Fitting a nanobody to a Rothia oxidase family protein

The target, a pyridoxamine 5'-phosphate oxidase family protein from Rothia, presents three kinds of chemistry side by side: an acidic helix, a polar loop with exposed backbone, and a hydrophobic patch. A nanobody must satisfy all three in one orientation, repaying the cost of stripping water from each polar group it buries. The structures and binding effects described here are plausible, but they are predictions, not measurements.

Target sequence: MKEGTQSPLTELDEQTCLRLLNNHSIGRLASSLGNKIDLFAVRYVIHKGKIYFQTKPGDTFSSIVVTRKVAFEIDEARFDSVKQVTVYGTAHWYPYDVDIDTELLEEARVASADVMHWVEITPEKVSGRELKLR

Starting nanobody: DVQLVESGGGLVQPGGSLRLSCAASGDTFNINRMGWYRQAPGKQRELVATIARDGITYYADSVKGRFTISRDNAKNTVYLQMNSLRPEDTAVYYCNARAFNWYSPTTRYWGQGTLVTVSS

Predicted complex (target, then binder):
């Protein structure tokens, strides 16, 4: 008997979550400061279990500096399903290039006239889910 | 272990085009990104273009608008279409594949290189 095997929502194992994070390049960062929640897309890279991206100074960056707690999300949508990975973690920021491989820096670098800051996320919890659409 | 085989280099006149190919074989399960680097005589190897498994690309400023990287995941093959070639594009072009898992340093695989010469 196959009771329960046709659930449209299933949990992804850790290996699958980490593979998805490795195979994508665009994610969304959520942070909060007081009553405000910020959500914005970033181009990211993975290095030794941490997530890196650049952002400009501003309100979003201020909530990272003050609260340091963030959620980071990626998804992979297909015809018949959506997979989602969420990373909860602590953000650190640097006003200079972080010590990671040069090609990773260049792949994640944002072209801007402003001084850009690097953000490093140290994951504390990684979870994922798959929603079957058909 | 991963093996990379490049092809498509050669001699071309300025303004011409070439298409490079690189086929990956072996333990390709963890290859997350493939791309091309180049090295001109007397210069350091530089990143030209990369493409992730999800199709997101990166191009060095010197080649933007002239080069296009693409990927056939079913064949584990990456292509570099090089248009409007200039003498400064003359270099040995190396295919590169990057494999990493979450906890380990990136492992890099390199092809043997293919020479592109742009000269009248």
């Amino acid at each position: 008997m196959k009771e329960g095997t046709q659930s449209p929502l299933t949990e992804l194992d850790e290996q699958t979550c980490l593979r998805l994070l490795n195979n994508h390049s665009i994610g969304r960062l959520a942070s909060s400061l007081g009553n405000k929640i910020d959500l914005f897309a970033v181009r990211y890279v993975i290095h030794k279990g941490k997530i890196y991206f650049q952002t400009k100074p501003g309100d979003t960056f201020s909530s990272i500096v003050v609260t340091r707690k963030v959620a980071f999300e990626i998804d992979e949508a297909r015809f018949d399903s959506v997979k989602q990975v969420t990373v909860y973690g602590t953000a650190h920021w640097y006003p200079y290039d972080v010590d990671i491989d040069t090609e990773l820096l260049e792949e994640a670098r944002v072209a801007s006239a402003d001084v850009m800051h690097w953000v490093e996320i140290t994951p504390e919890k990684v979870s994922g889910r798959e929603l079957k659409l058909r | 272990d991963v093996q990379l085989v490049e092809s498509g280099g050669g001699l071309v006149q300025p303004g011409g085009s070439l298409r490079l190919s690189c086929a990956a074989s072996g333990d390709t399960f963890n290859i997350n990104r493939m791309g091309w680097y180049r090295q001109a005589p007397g210069k350091q190897r530089e990143l030209v273009a990369t493409i992730a498994r999800d199709g997101i690309t990166y191009y060095a400023d010197s080649v933007k608008g002239r080069f296009t990287i693409s990927r056939d995941n079913a064949k584990n093959t990456v292509y570099l279409q090089m248009n409007s070639l200039r003498p400064e594009d003359t270099a040995v072009y190396y295919c590169n594949a990057r494999a990493f898992n979450w906890y380990s340093p990136t492992t890099r695989y390199w092809g043997q290189g293919t020479l592109v010469t742009v000269s009248s």

Numbering is sequential along each chain, not by an antibody scheme. Substitutions are always in the binder, and each variant is built on and compared with the reference, the best design so far.

The first variant is F29D/N30Y/N101T. In CDR1, F29 rests against target R19 and N30 has no steady partner, while N101 in CDR3 grazes target N22. The variant is flagged as a predicted affinity loss. None of the new residues holds a contact, and binder D54 loses its backbone hydrogen bond to target N23, which may account for the decline.

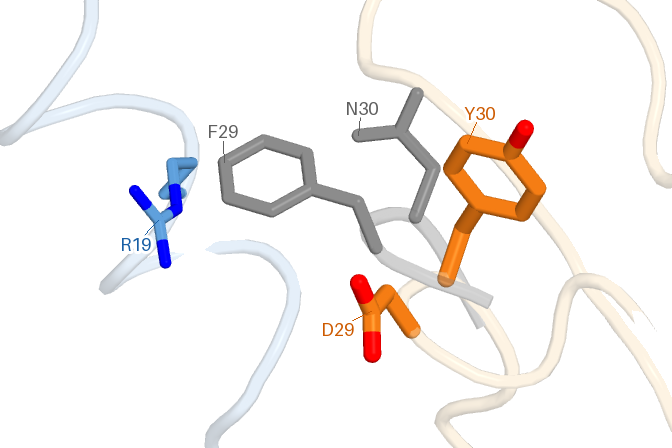
N30Y and F29D near target R19, with old side chains gray, new ones orange and target residues blue. Dashes in these pictures mark polar contacts in a single prediction; the discussion ignores those that don't recur across predictions.

F29L/D54L/Y58N alters F29 again, along with two CDR2 residues: D54, which hydrogen-bonds to the target's N23–S25 loop, and Y58, which lies on target E106 and E107. With these applied, predicted binding weakens sharply. No reliable docking emerges. Leucine cannot supply aspartate's side-chain hydrogen bonds, a plausible cause, though the three changes are not separated.

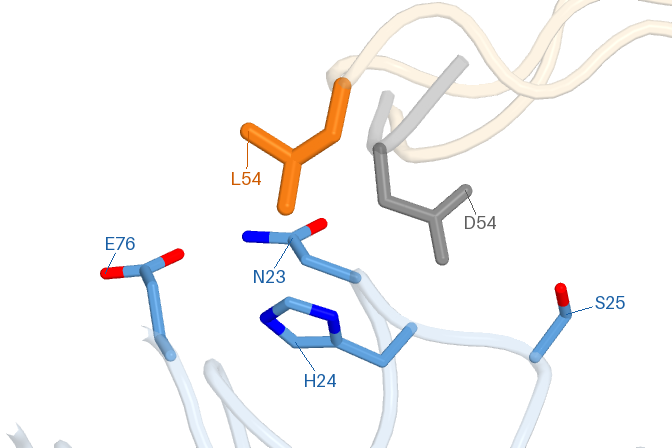
D54L beside target N23, H24, S25 and E76.

F100T/N101D changes CDR3, where F100 contacts target N22 and I46 and N101 skims N22. The computed outcome is positive for binding, and this becomes the reference. T100 keeps the I46 contact, and binder D101 remains peripheral. Binder R33 gains a hydrogen bond to the target Y44 backbone, and R53 one to target N23. The smaller residue at 100 may let the surfaces settle together.

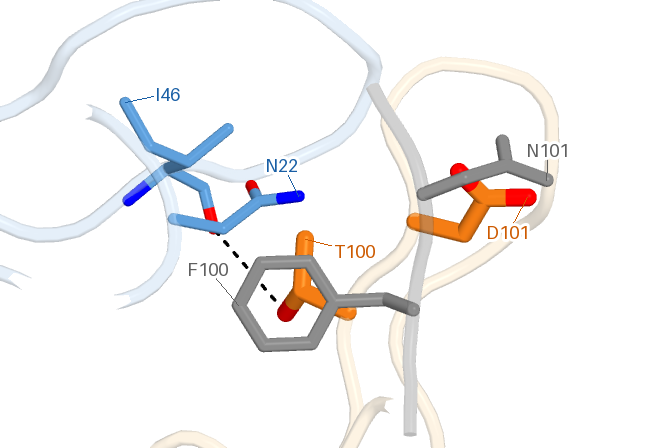
F100T and N101D beside target N22 and I46.

F29W/D54M replaces F29, now only brushing target R19, and D54, bonded to target N23 and S25. The pair makes predicted binding much weaker. The model finds no dependable pose, perhaps because methionine, like leucine, leaves the loop's polar groups unsatisfied.

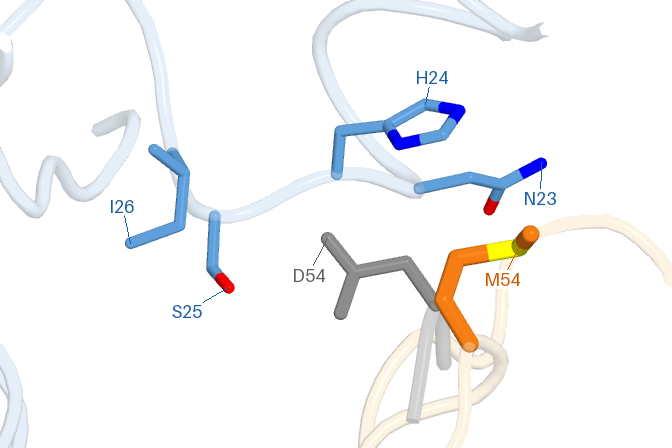
D54M beside target N23, H24, S25 and I26.

In T50H/R53L/R98Y, T50 starts against target E107 and R53 hydrogen-bonds to target N23. R98, in CDR3, forms a salt bridge with E107 and bonds to the backbone of target I46 and L104. The variant is flagged for a large predicted loss. H50, L53 and Y98 all still touch the target, but those polar bonds are gone. Packing alone seems a poor replacement for them.

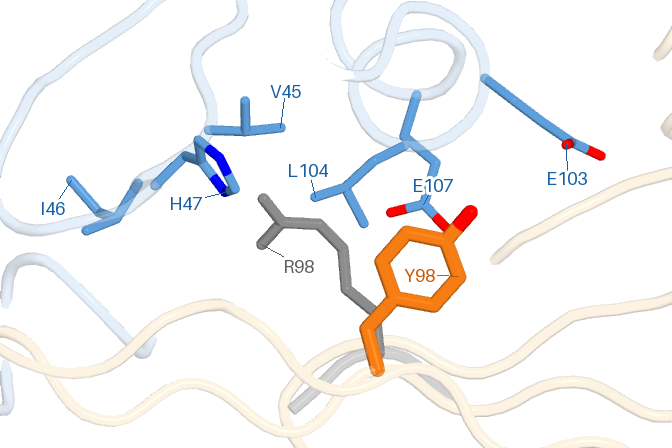
R98Y among target V45, I46, H47, E103, L104 and E107.

R33D/T50I/T106S involves R33, which touches target S25, Y44 and E107; T50, also on E107; and T106, which hydrogen-bonds to target H47. Once these are introduced, modelled binding falls steeply. No pose is trustworthy. A carboxylate at 33 would face E107, so repulsion is a likely contributor.

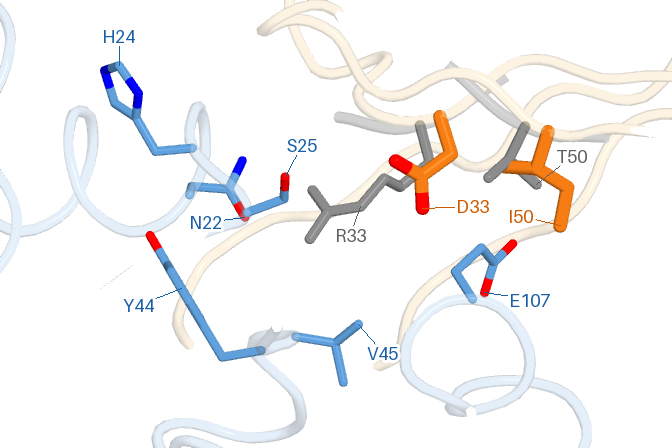
R33D and T50I near target N22, H24, S25, Y44, V45 and E107.

R98I/R108K exchanges two arginines that both form salt bridges with target E107. The computed result is strongly negative for binding. I98 has no lasting contact, whereas K108 pairs with target D101 and E103. Since position 108 keeps its charge, the missing arginine at 98 is the likelier cause.

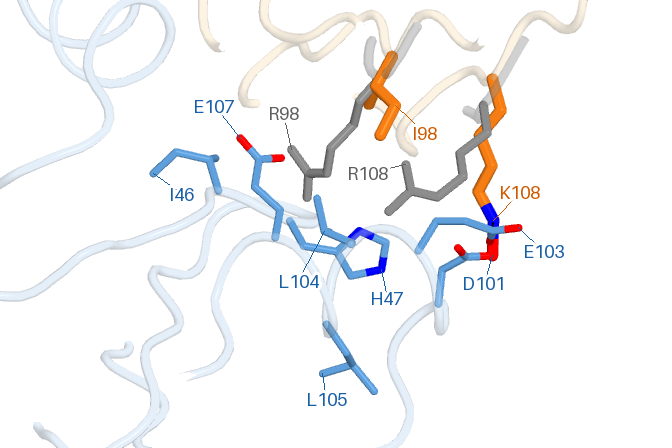
R108K and R98I near target I46, H47, D101, E103, L104 and E107.

R33H/T106L replaces R33, which spans target S25, Y44 and E107, and T106, which meets target H47 and L104. It makes predicted binding far weaker. H33 hardly reaches the surface, L106 keeps only the L104 contact, and binder R98 loses its bonds to target backbone. Histidine, shorter and mostly neutral, probably cannot do arginine's job here.

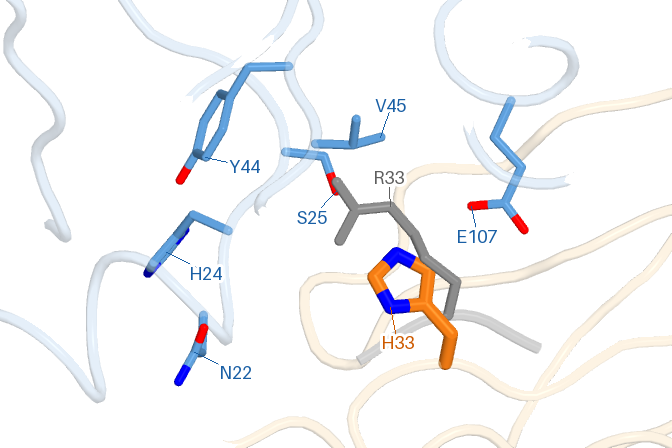
R33H near target N22, H24, S25, Y44, V45 and E107.

I31G/D54T/T106I changes I31, which has no steady contact, D54 on the target's polar loop, and T106 at target H47. The prediction flags a large loss of affinity. Docking becomes uncertain. Threonine is polar, but may lack the shape and charge that suit aspartate to this loop.

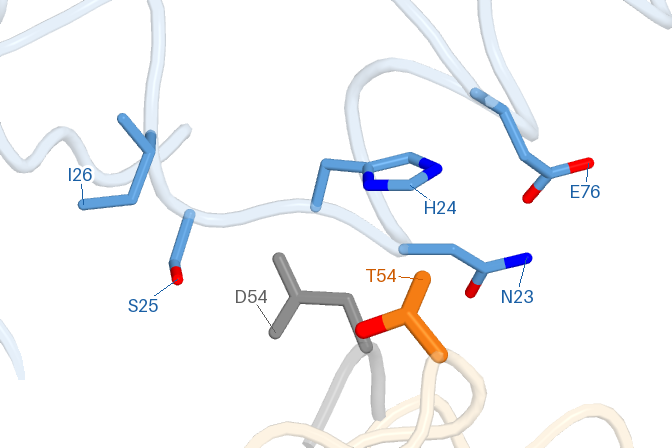
D54T beside target N23, H24, S25, I26 and E76.

R33Y/D101S/R108S substitutes R33 and R108, both touching target E107, and binder D101, at the fringe of target N22. With these changes, binding is expected to weaken. Y33 preserves the bond to the target Y44 backbone and the packing on E107, which may limit the damage. S101 stays marginal and S108 is disengaged. Removing two positive charges beside an acidic helix probably costs attraction.

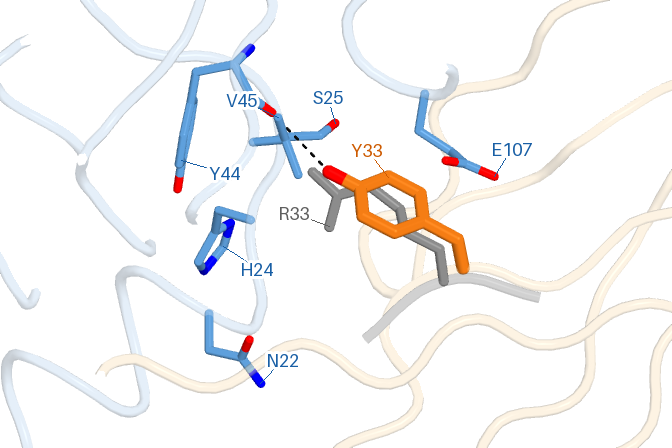
R33Y near target N22, H24, S25, Y44, V45 and E107.

R33G/D54E/N96G alters R33 and D54, both touching target S25, and N96, which grazes target E107. The computed outcome is heavily negative for binding. No convincing complex forms. Glutamate keeps the charge at 54 but may overreach; with the arginine at 33 also gone, the cause is ambiguous.

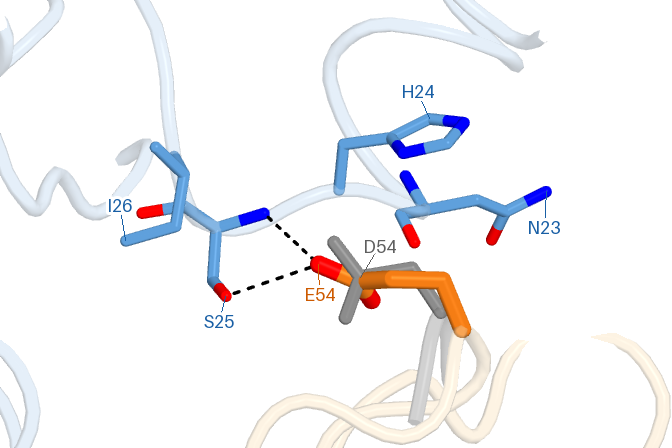
D54E beside target N23, H24, S25 and I26.

T50I/Y58W/S104E changes T50, on target E107; Y58, now on target R43; and S104, which has no stable partner. It makes predicted binding stronger and becomes the reference. I50 and W58 both lie against E107, and W58 hydrogen-bonds to the target E106 backbone. Binder E104 stays free, while R33 gives up several contacts. The larger side chains may cover the helix better, and I50's presence here suggests it was not the main fault in R33D/T50I/T106S.

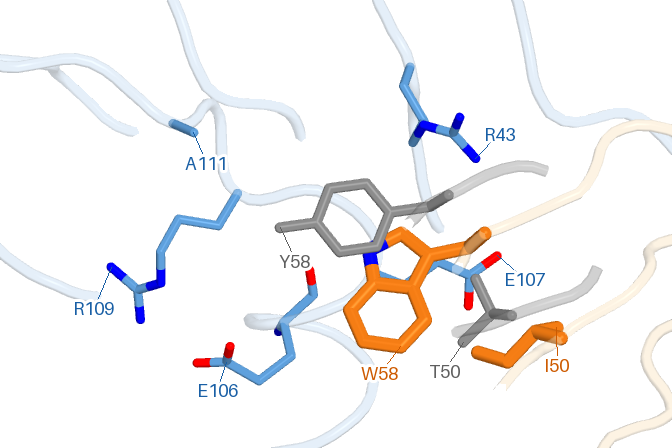
Y58W and T50I near target R43, E106, E107, R109 and A111.

F29S/P105G/R108Y replaces F29, on target R19; P105, on target K48; and R108, now salt-bridged to target D101 and E103. It is flagged as a predicted gain and is carried forward. S29 makes no steady contact and G105 only skims K48. Y108 hydrogen-bonds to target D101 and packs against it and E103. The ring may compensate for the lost charge, although glycine could also help by loosening CDR3.

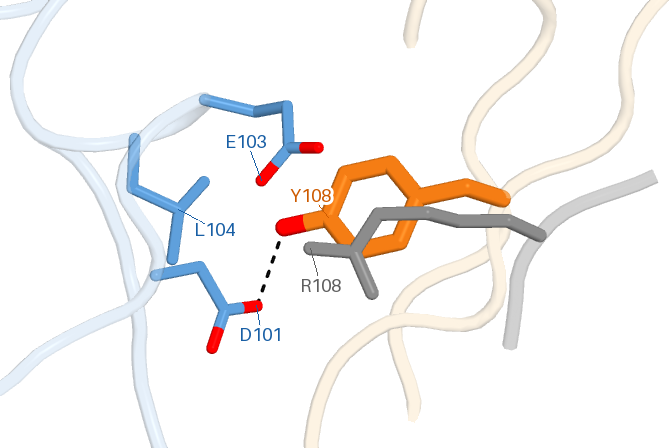
R108Y beside target D101, E103 and L104.

D54Y/R98H/T100I affects D54 on the polar loop, R98 in its salt bridge with target E107, and T100, on target N22 and I46. When these are applied, predicted binding drops greatly. Y54 touches target N23, H24 and E76 without the old hydrogen bonds, H98 scarcely reaches the acidic helix, and I100 loses I46. Losing two polar anchors together is the probable reason.

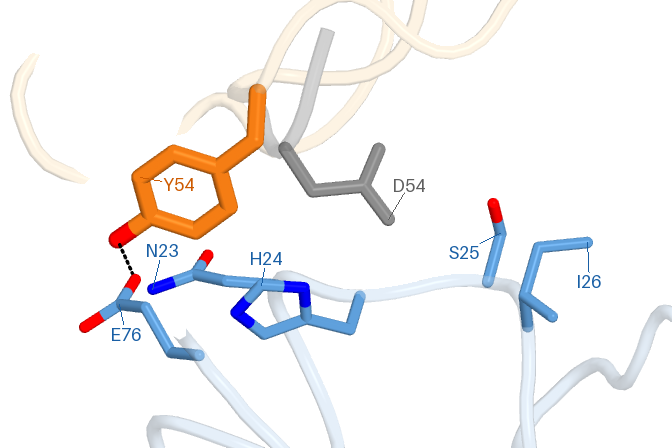
D54Y beside target N23, H24, S25, I26 and E76.

N32R/G105Y/T106I replaces N32, hydrogen-bonded to the target N22 backbone, and two residues in light contact, G105 near target K48 and T106 near target L104. The computed effect on binding is strongly negative. No pose is credible. All three side chains grow, so crowding is possible, but no contacts are available to confirm it.

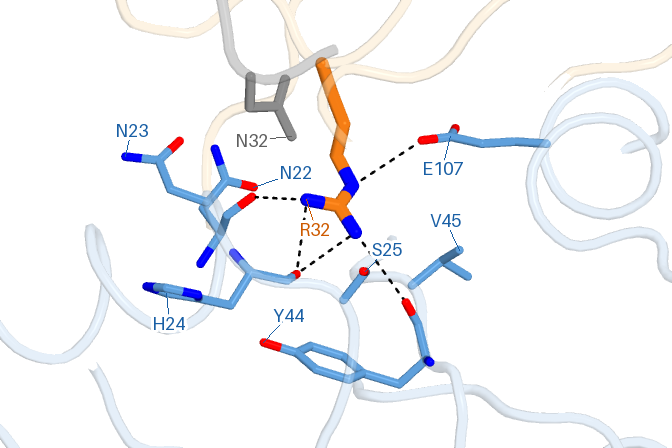
N32R near target N22, N23, H24, S25, Y44, V45 and E107.

R33T/R98V/G105Y changes both arginines now salt-bridged to target E107, plus G105 near target K48. It makes predicted binding much weaker. The model cannot place the binder reliably, plausibly because E107 loses both counter-charges.

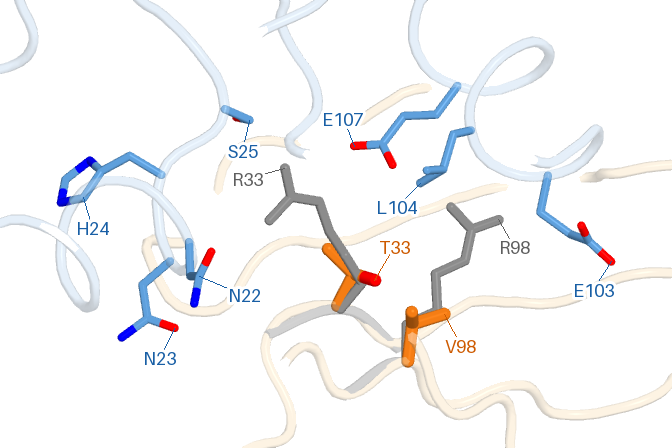
R33T and R98V, laid onto the earlier design's pose, near target N22, N23, H24, S25, E103, L104 and E107.

The best design overall carries F29S/T50I/Y58W/F100T/N101D/S104E/P105G/R108Y. It is predicted to bind far better than the starting nanobody, with a confidently modelled interface.

Final nanobody: DVQLVESGGGLVQPGGSLRLSCAASGDTSNINRMGWYRQAPGKQRELVAIIARDGITWYADSVKGRFTISRDNAKNTVYLQMNSLRPEDTAVYYCNARATDWYEGTTYYWGQGTLVTVSS

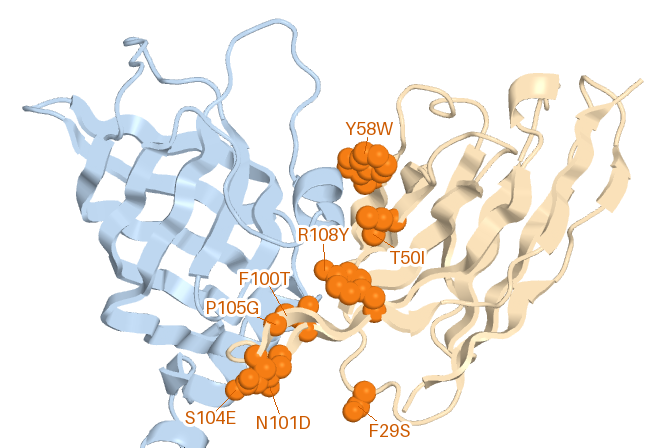
The final complex, with the target pale blue, the binder pale orange and side chains that differ from the start as orange spheres.

At the acidic helix, the predictions favor arginines at binder positions 33 and 98 to pair with target E107. Around them they favor I50 on E107, W58 on target R43 and E107, and Y108 on target D101 and E103. At the polar loop, they favor short hydrogen-bonding residues: binder D54 against target N23–S25, and N32 and T100 at target N22. The hydrophobic patch of target L18, L21, I46 and P123 holds binder W102, although no variant tests that position.

The substitutions to avoid are those that remove binder R33, R98 or D54, since every variant doing so is predicted to bind worse. Variants changing T106 also fare poorly, while F29 appears dispensable. Because substitutions always come in groups, these preferences are inferences from recurring patterns.